Q: The target is a UspA domain-containing protein from the unclassified Closterium peracerosum-strigosum-littorale complex.

Target sequence: MEPFFSSDCREILIAVDNSEGSELAFNWALRNYCKRHDHVRLIHVVRNFNDAIGSLPKEAISCLEQQAMTSARAVVEKYMRRCAHADVDCDWRIACGDERDLICREVMRVCADVLIVGTRSLPPVKKALLGSVSEFCAHHSACPVIIVRPKETKPELLAAQ

Starting minibinder: SPEEEEELQKKSKKILIEVLEHVKERFEKQGASPEKMKIVEELIEEAKNLKNDPIAFHIILDGMFDLAA

Predicted structure:
């Protein structure tokens, strides 16, 4: 009897968040990489405050973490709806902790055939950061990693000066 | 419940602004670059303009983590 998941299909793990880089990577994967019958797995990591920001009151940490977990569903739901519209079989996981560690652990947990990550940038800093997550995954992932970056801006945008 | 979520959003917005102001003060003491200072000020303005938008909240929070790293 075959297992409940399809072991004949690729397991494609995509790390997602609300950044433009994540959206670009996700869209690229669905349009250009995923095949019929591939299984897409989404991971979103809510980063915790384990004193990373300095000394904060425990009540403040608890409040922000609660809201972050509530909003994490919105992140994942956005991408799940897009998978459904594209008729792509998709599962998801939300984890809390160190993003780099948890993404690489998820690769191993689900036996991902590939990990797809984007780059992160902040408004107004449009410069795509090859953030510590994508760099870490390139060095430590147990499977191939695809880092999806934005296409370079056309020189004509500079001529508006 | 929707009412409990709305109350959490309001409390979270106030706390997020306070935490971002704390981060800004640390940057000022450390002599952070003008670029870093501009980014944290923009995150504070975005936080002040939050209106029950969990995606916007999450984006600001992630920006804070990236900036403080």
């Amino acid at each position: 009897m075959e297992p409940f998941f399809s072991s004949d299909c690729r397991e494609i793990l995509i790390a997602v968040d609300n950044s433009e880089g994540s959206e670009l990577a996700f869209n690229w994967a669905l349009r250009n990489y995923c095949k019929r019958h591939d299984h897409v797995r989404l991971i979103h990591v809510v980063r915790n405050f384990n004193d990373a920001i300095g000394s904060l009151p425990k009540e403040a940490i608890s409040c922000l973490e609660q809201q972050a977990m509530t909003s994490a569903r919105a992140v994942v739901e956005k991408y799940m709806r897009r998978c459904a519209h594209a008729d792509v079989d998709c599962d998801w996981r939300i984890a809390c902790g160190d993003e780099r560690d948890l993404i690489c652990r998820e690769v191993m947990r689900v036996c991902a055939d590939v990990l797809i990550v984007g780059t992160r940038s902040l408004p107004p800093v449009k410069k795509a950061l090859l953030g510590s997550v994508s760099e870490f995954c390139a060095h430590h992932s147990a499977c191939p990693v695809i880092i999806v970056r934005p296409k370079e801006t056309k020189p004509e945008l500079l001529a508006a000066q | 419940s929707p009412e409990e979520e709305e109350e959490l959003q309001k409390k979270s917005k106030k706390i997020l602004i306070e935490v971002l102001e704390h981060v800004k003060e640390r940057f000022e003491k450390q002599g952070a670059s003008p670029e870093k200072m501009k980014i944290v000020e923009e995150l504070i303005e975005e936080a002040k303009n939050l209106k029950n938008d969990p995606i916007a909240f999450h984006i600001i929070l992630d920006g804070m983590f990236d900036l403080a790293a």

A: All structures and binding effects here are computed estimates, and none has been tested by experiment.

Q: What do I39F and G63F do to the starting binder?

A: Computed binding goes down, so the start remains the baseline, the best design so far. In binder helix 2, position 39 trades target V125 for K126, while F63 in helix 3 reaches L122 and K126. Binder D62 loses its salt bridge and backbone hydrogen bond to target R47, perhaps because the added rings crowd the neighboring loop.

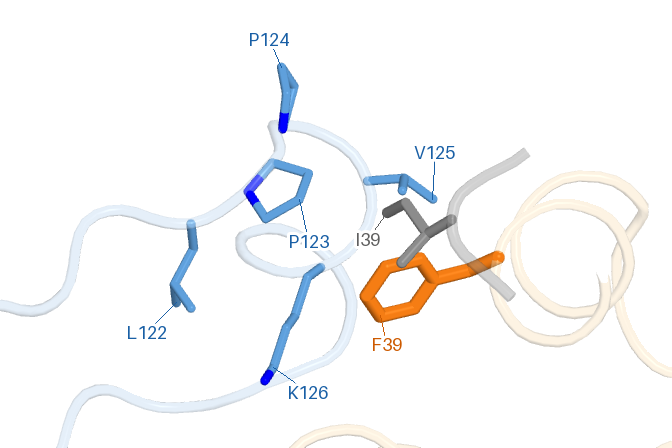
I39F near target V125 and K126, with the old side chain gray, the new one orange and target residues blue. Each close-up shows one of several predicted models, with close polar atoms joined by dashes; the description keeps to bonds found in a majority of the models.

Q: What about L8T, K38L, D62Y and D66E together?

A: This variant ranks worse and is dropped. In helix 3, binder D62 and D66 each formed salt bridges with target R47 and R120. Y62 merely rests against V46 and R47, while E66 keeps R47 but approaches the like-charged E99. In helix 1, T8 loses target Q66; position 38 has no steady contact either way. Poorer charge pairing may contribute.

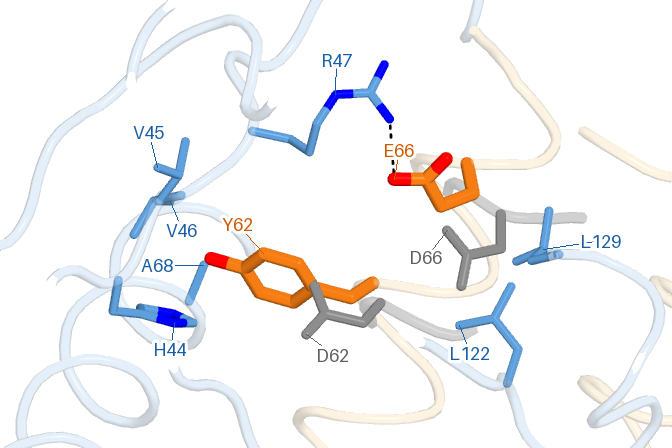
D66E and D62Y beside target V46, R47 and L122.

Q: And F57L alone?

A: It is predicted to be severely damaging and is discarded. Binder F57, in helix 3, lies against target L64 and Q67, and with leucine no reliable binding arrangement emerges. A broad, flat ring probably covers this target helix better than a smaller, branched side chain.

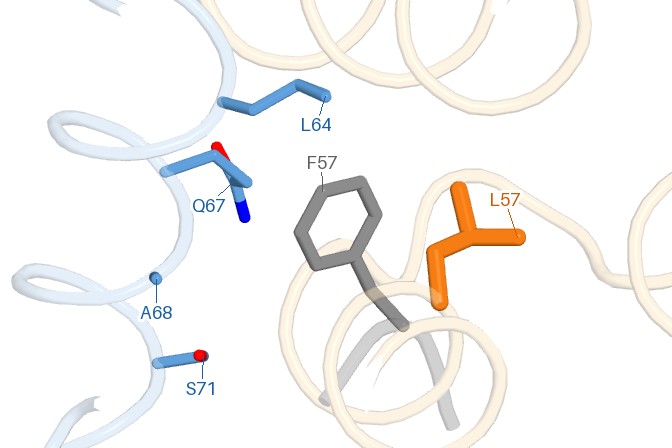
F57L laid onto the earlier design's pose, with target L64, Q67, A68 and S71.

Q: How does I59V fare?

A: It is predicted to be tolerated, with little change, and the baseline stays. This helix 3 side chain shifts from target N18 to P123, and binder H58 loses its hydrogen bond to target H44. Neither the extra methyl group nor that bond appears essential.

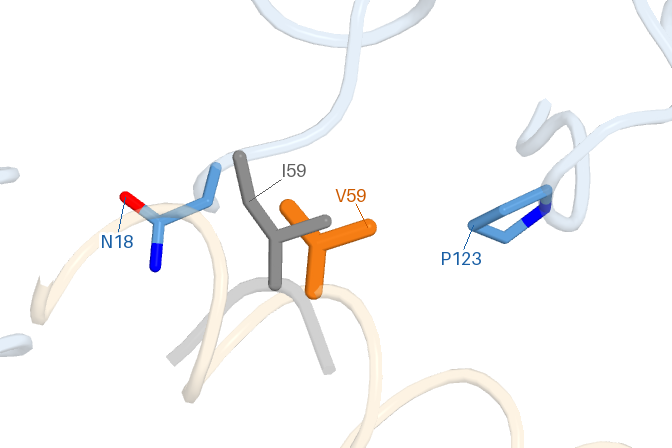
I59V with target N18 and P123.

Q: What happens with R26I, K38M and D62W?

A: The modelled interaction gets weaker, so none is kept. Binder R26, in helix 1, donated a hydrogen bond to the backbone of target I53, which isoleucine's side chain cannot do. W62 touches target E99 and R120 but gives up the salt bridges and the backbone bond to R47. M38 makes no lasting contact. Either set of polar losses could matter.

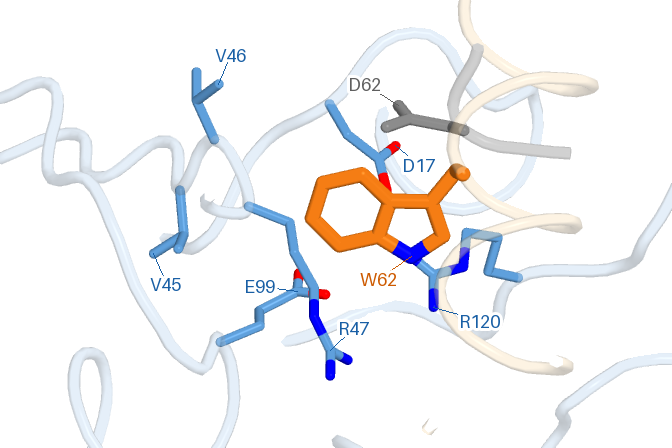
D62W among target D17, R47, E99 and R120.

Q: What does I15Y do?

A: The variant is predicted to bind more tightly and becomes the baseline. In helix 1, tyrosine keeps isoleucine's contacts with target A60, C63 and L64 and extends to E59. Its ring plausibly covers more of this nonpolar patch, with a hydroxyl suited to the polar edge. Binder R26 also gains a hydrogen bond to the backbone of target A52.

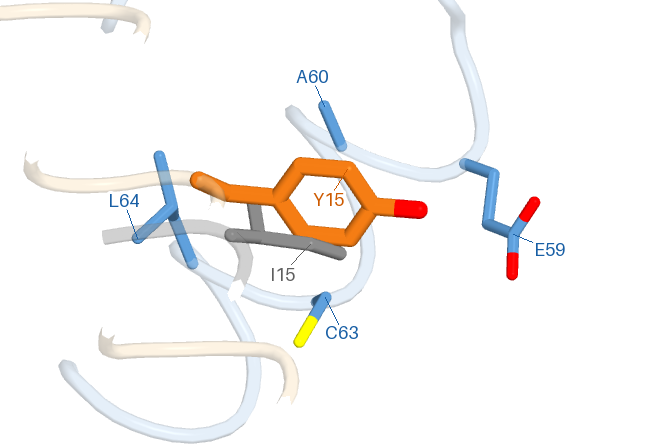
I15Y against target E59, A60, C63 and L64.

Q: With Y15 in place, what about F65S and D66Q?

A: The pair ranks worse and is set aside. Binder F65, in helix 3, spans target loop residues R47, N48, F49 and I53, whereas serine reaches only R47 and F49. Neutral Q66 touches R47 and L130 but cannot reproduce aspartate's salt bridges. Lost surface and lost charge may both count.

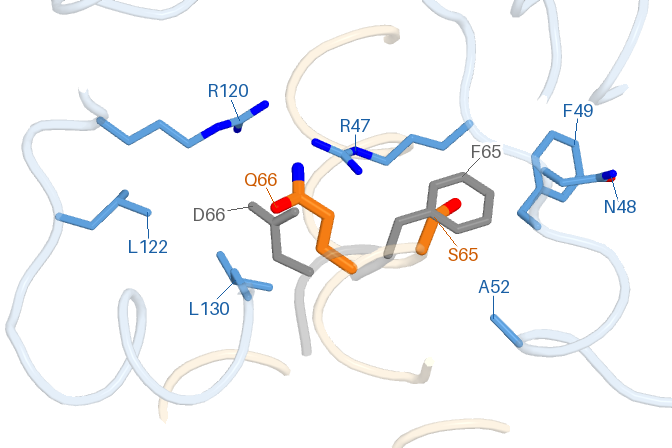
F65S and D66Q near target R47, N48, F49 and R120.

Q: And K11M, I55M and F65G?

A: Computed binding falls sharply, and the baseline stands. The complex has no dependable modelled arrangement, so the new contacts are unknown. Methionine cannot form the salt bridge from binder K11 to target E59, while I55 only grazed target N18. Glycine removes the ring at 65 and may loosen helix 3, making it a plausible but unproven cause.

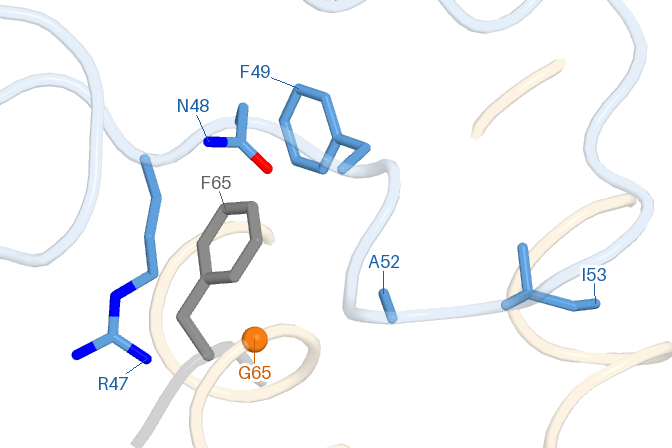
F65G with target R47, N48, F49, A52 and I53.

Q: How do L8H, S12A, E18M and I55L fare?

A: Together they are predicted to be advantageous, and all carry forward. In helix 1, H8 adds target C63 to its Q66 contact, A12 stays against Q67, and M18 brushes P57 and A60, where glutamate had no steady partner. In helix 3, L55 meets target A74 and V75 and makes a backbone hydrogen bond with N18. Broader nonpolar contact may explain the gain, though no substitution is isolated.

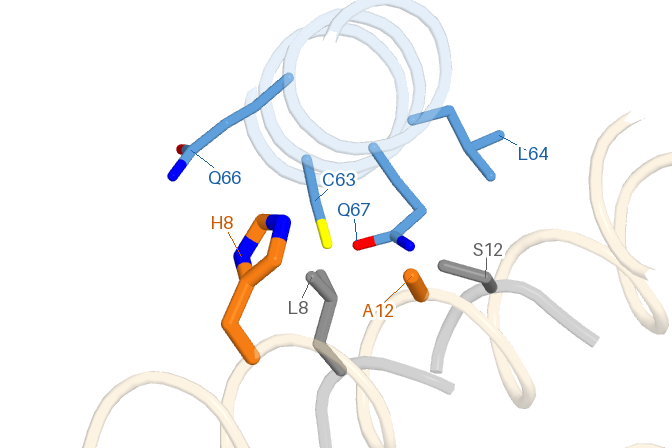
L8H and S12A facing target C63, L64, Q66 and Q67.

Q: What follows from A12V, F57W and L67V?

A: This variant is predicted to bind more weakly and is not retained. Binder V12 and W57 both still touch target Q67, W57 adds A68, and V67 in helix 3 finds L129. However, binder H8 leaves C63 and Q66 and hydrogen-bonds to Q67. Enlarging both side chains around Q67 may shift the fit.

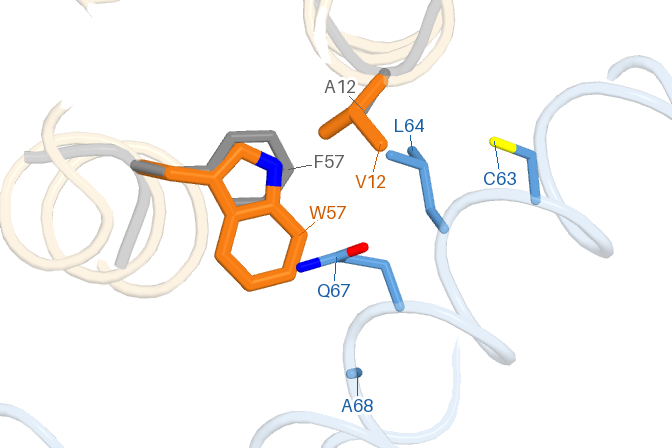
F57W and A12V near target L64, Q67 and A68, with the old binder laid onto the new pose.

Q: What about K11Y, V19A and D62N?

A: The modelled interaction gets stronger, making this the baseline. In helix 1, Y11 trades the salt bridge with target E59 for a glancing touch on C63. A19 keeps L56 but releases I53 and L64, while binder M18 gains L56 and H22 bonds to the backbone of S55. N62 gives up the R47 salt bridge, yet keeps the backbone hydrogen bond and removes a negative charge near target D17. That relief, or closer seating of helix 1, could outweigh the losses.

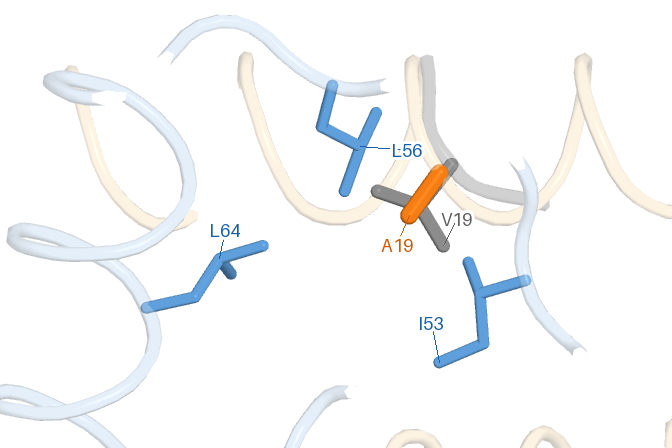
V19A beside target I53, L56 and L64.

Q: And Q9A with H58E?

A: Computed binding goes up, and both join the baseline. Position 9, in helix 1, only skims target Q67 before and after. In helix 3, E58 replaces histidine's hydrogen bond to target H44 with one to the backbone of N18, and touches H44, S71 and V75. A carboxylate is a good acceptor for a backbone amide, which may offset its closeness to the like-charged D17. The alanine's share is unknown.

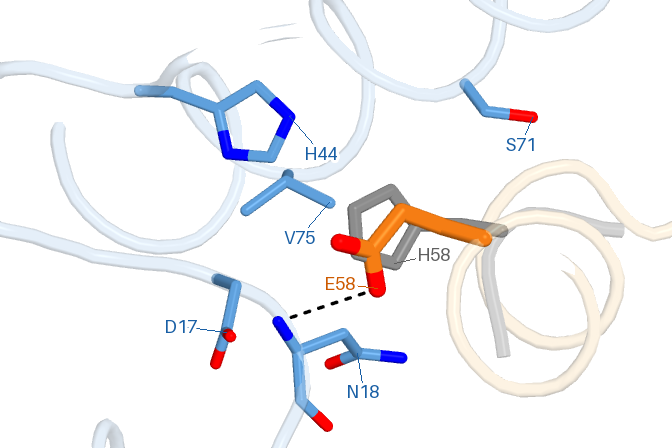
H58E among target D17, N18, H44, S71 and V75.

Q: What do L43V and F65D do?

A: They rank far worse and are rejected. No trustworthy bound structure is obtained. Binder L43, in helix 2, had no steady target contact, though valine could disturb the fold. Aspartate at 65 replaces the ring beside target F49 and I53 with a small charged group, which would suit those nonpolar neighbors poorly.

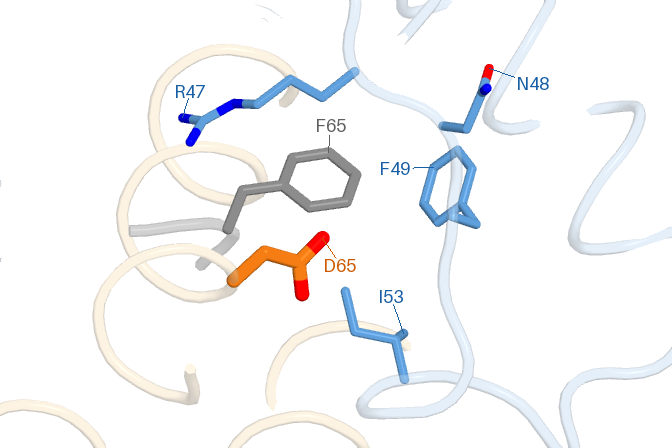
F65D laid onto the earlier design's pose, with target R47, N48, F49 and I53.

Q: How does F57L fare on this baseline?

A: It is again predicted to be damaging, though less severely, and F57 stays. This time the model shows binder L57 holding target Q67 but losing L64. That supports the inference that phenylalanine's reach across the target helix matters.

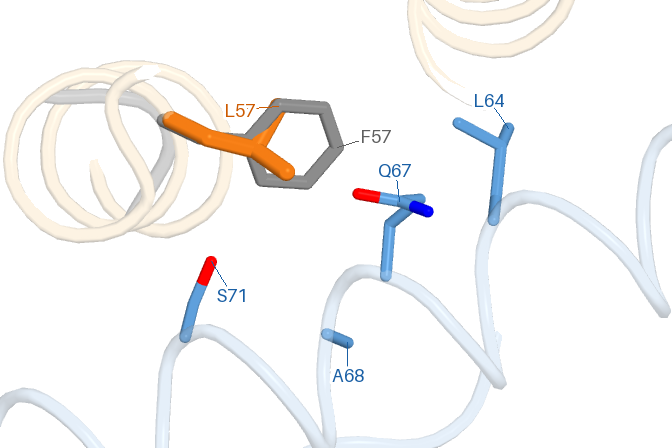
F57L with target L64, Q67, A68 and S71.

Q: What about L16H, E42G, F65A and L67A?

A: The modelled interaction gets much weaker, so the baseline holds. Binder A65 retains only target R47, losing N48, F49 and I53, and A67 loses a faint contact with L122. H16 in helix 1 meets L64 and Q67, while G42 in helix 2 just brushes P124. The missing ring fits the earlier pattern, but changes to the binder's own packing could also contribute.

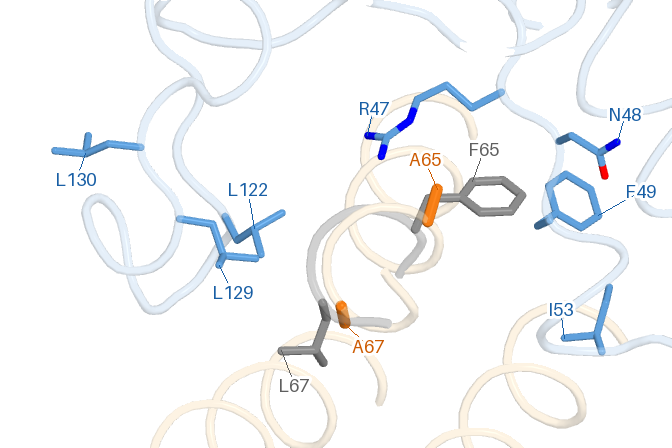
F65A and L67A near target R47, F49, I53 and L122.

Q: And A68G?

A: Computed binding is essentially unchanged, and the baseline keeps alanine. Near the end of helix 3, binder A68 only grazes target A52 and I53, and glycine still grazes A52. Although contacts slip elsewhere, this peripheral methyl group seems to add little.

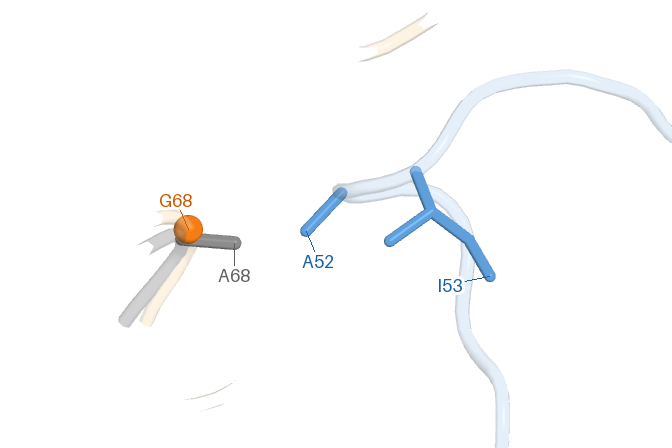
A68G beside target A52 and I53.

Q: What happens with E46P and F57W?

A: The variant is predicted to bind far more weakly and is dropped. Binder W57 keeps target Q67 but loses L64, so a larger ring does not guarantee better coverage. Position 46 has no steady target contact either way, but proline may disrupt helix 2. Their effects cannot be separated.

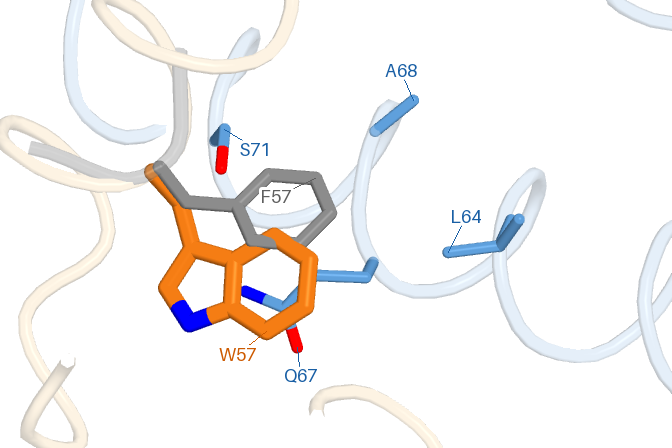
F57W with target L64, Q67, A68 and S71.

Q: How about P54E and L61V?

A: This pair ranks worse, leaving the baseline in place. At the start of helix 3, E54 preserves proline's contacts with target T70 and S71, including the backbone hydrogen bond. Shorter V61 keeps target F49 but no longer reaches A68. That gap may be costly, as may losing proline's rigidity.

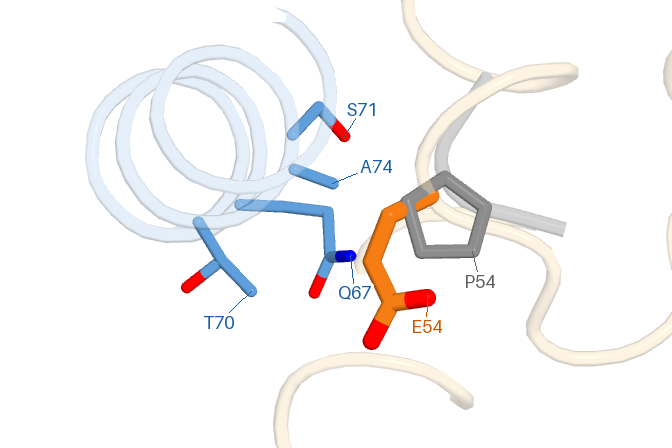
P54E near target Q67, T70, S71 and A74.

Q: Which design is best overall?

A: The one carrying L8H, Q9A, K11Y, S12A, I15Y, E18M, V19A, I55L, H58E and D62N. It ranks far better than the start, and its interface is modelled with confidence.

Final sequence: SPEEEEEHAKYAKKYLIMALEHVKERFEKQGASPEKMKIVEELIEEAKNLKNDPLAFEIILNGMFDLAA

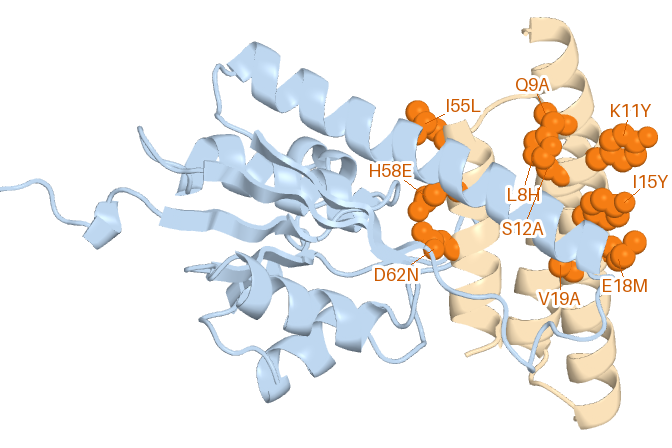
The whole final complex, with the target pale blue, the binder pale orange and side chains that differ from the start as orange spheres.

Q: What does this target want from a binder?

A: The predictions favor aromatic and nonpolar coverage from helices 1 and 3. The clearest evidence supports binder Y15 over target A60, C63 and L64, and binder F57 against L64 and Q67. Binder F65 also appears important along the R47 to I53 loop, although its replacements always came with other substitutions. With less certainty, leucines suit 55 and 61, facing target V75 and F49, and alanines suit 12 and 19, facing Q67 and L56.

Among polar contacts, the predictions favor binder R26 bonding to the target backbone at D51 and A52, E58 to the backbone of N18, a compact N62 at R47, and D66 paired with R47 and R120. Valine at 59 and glycine at 68 are tolerated. They argue against leucine at 57 and, from combined variants only, tryptophan at 57, small or charged residues at 65, bulky aromatics at 62, and proline at 46 in helix 2.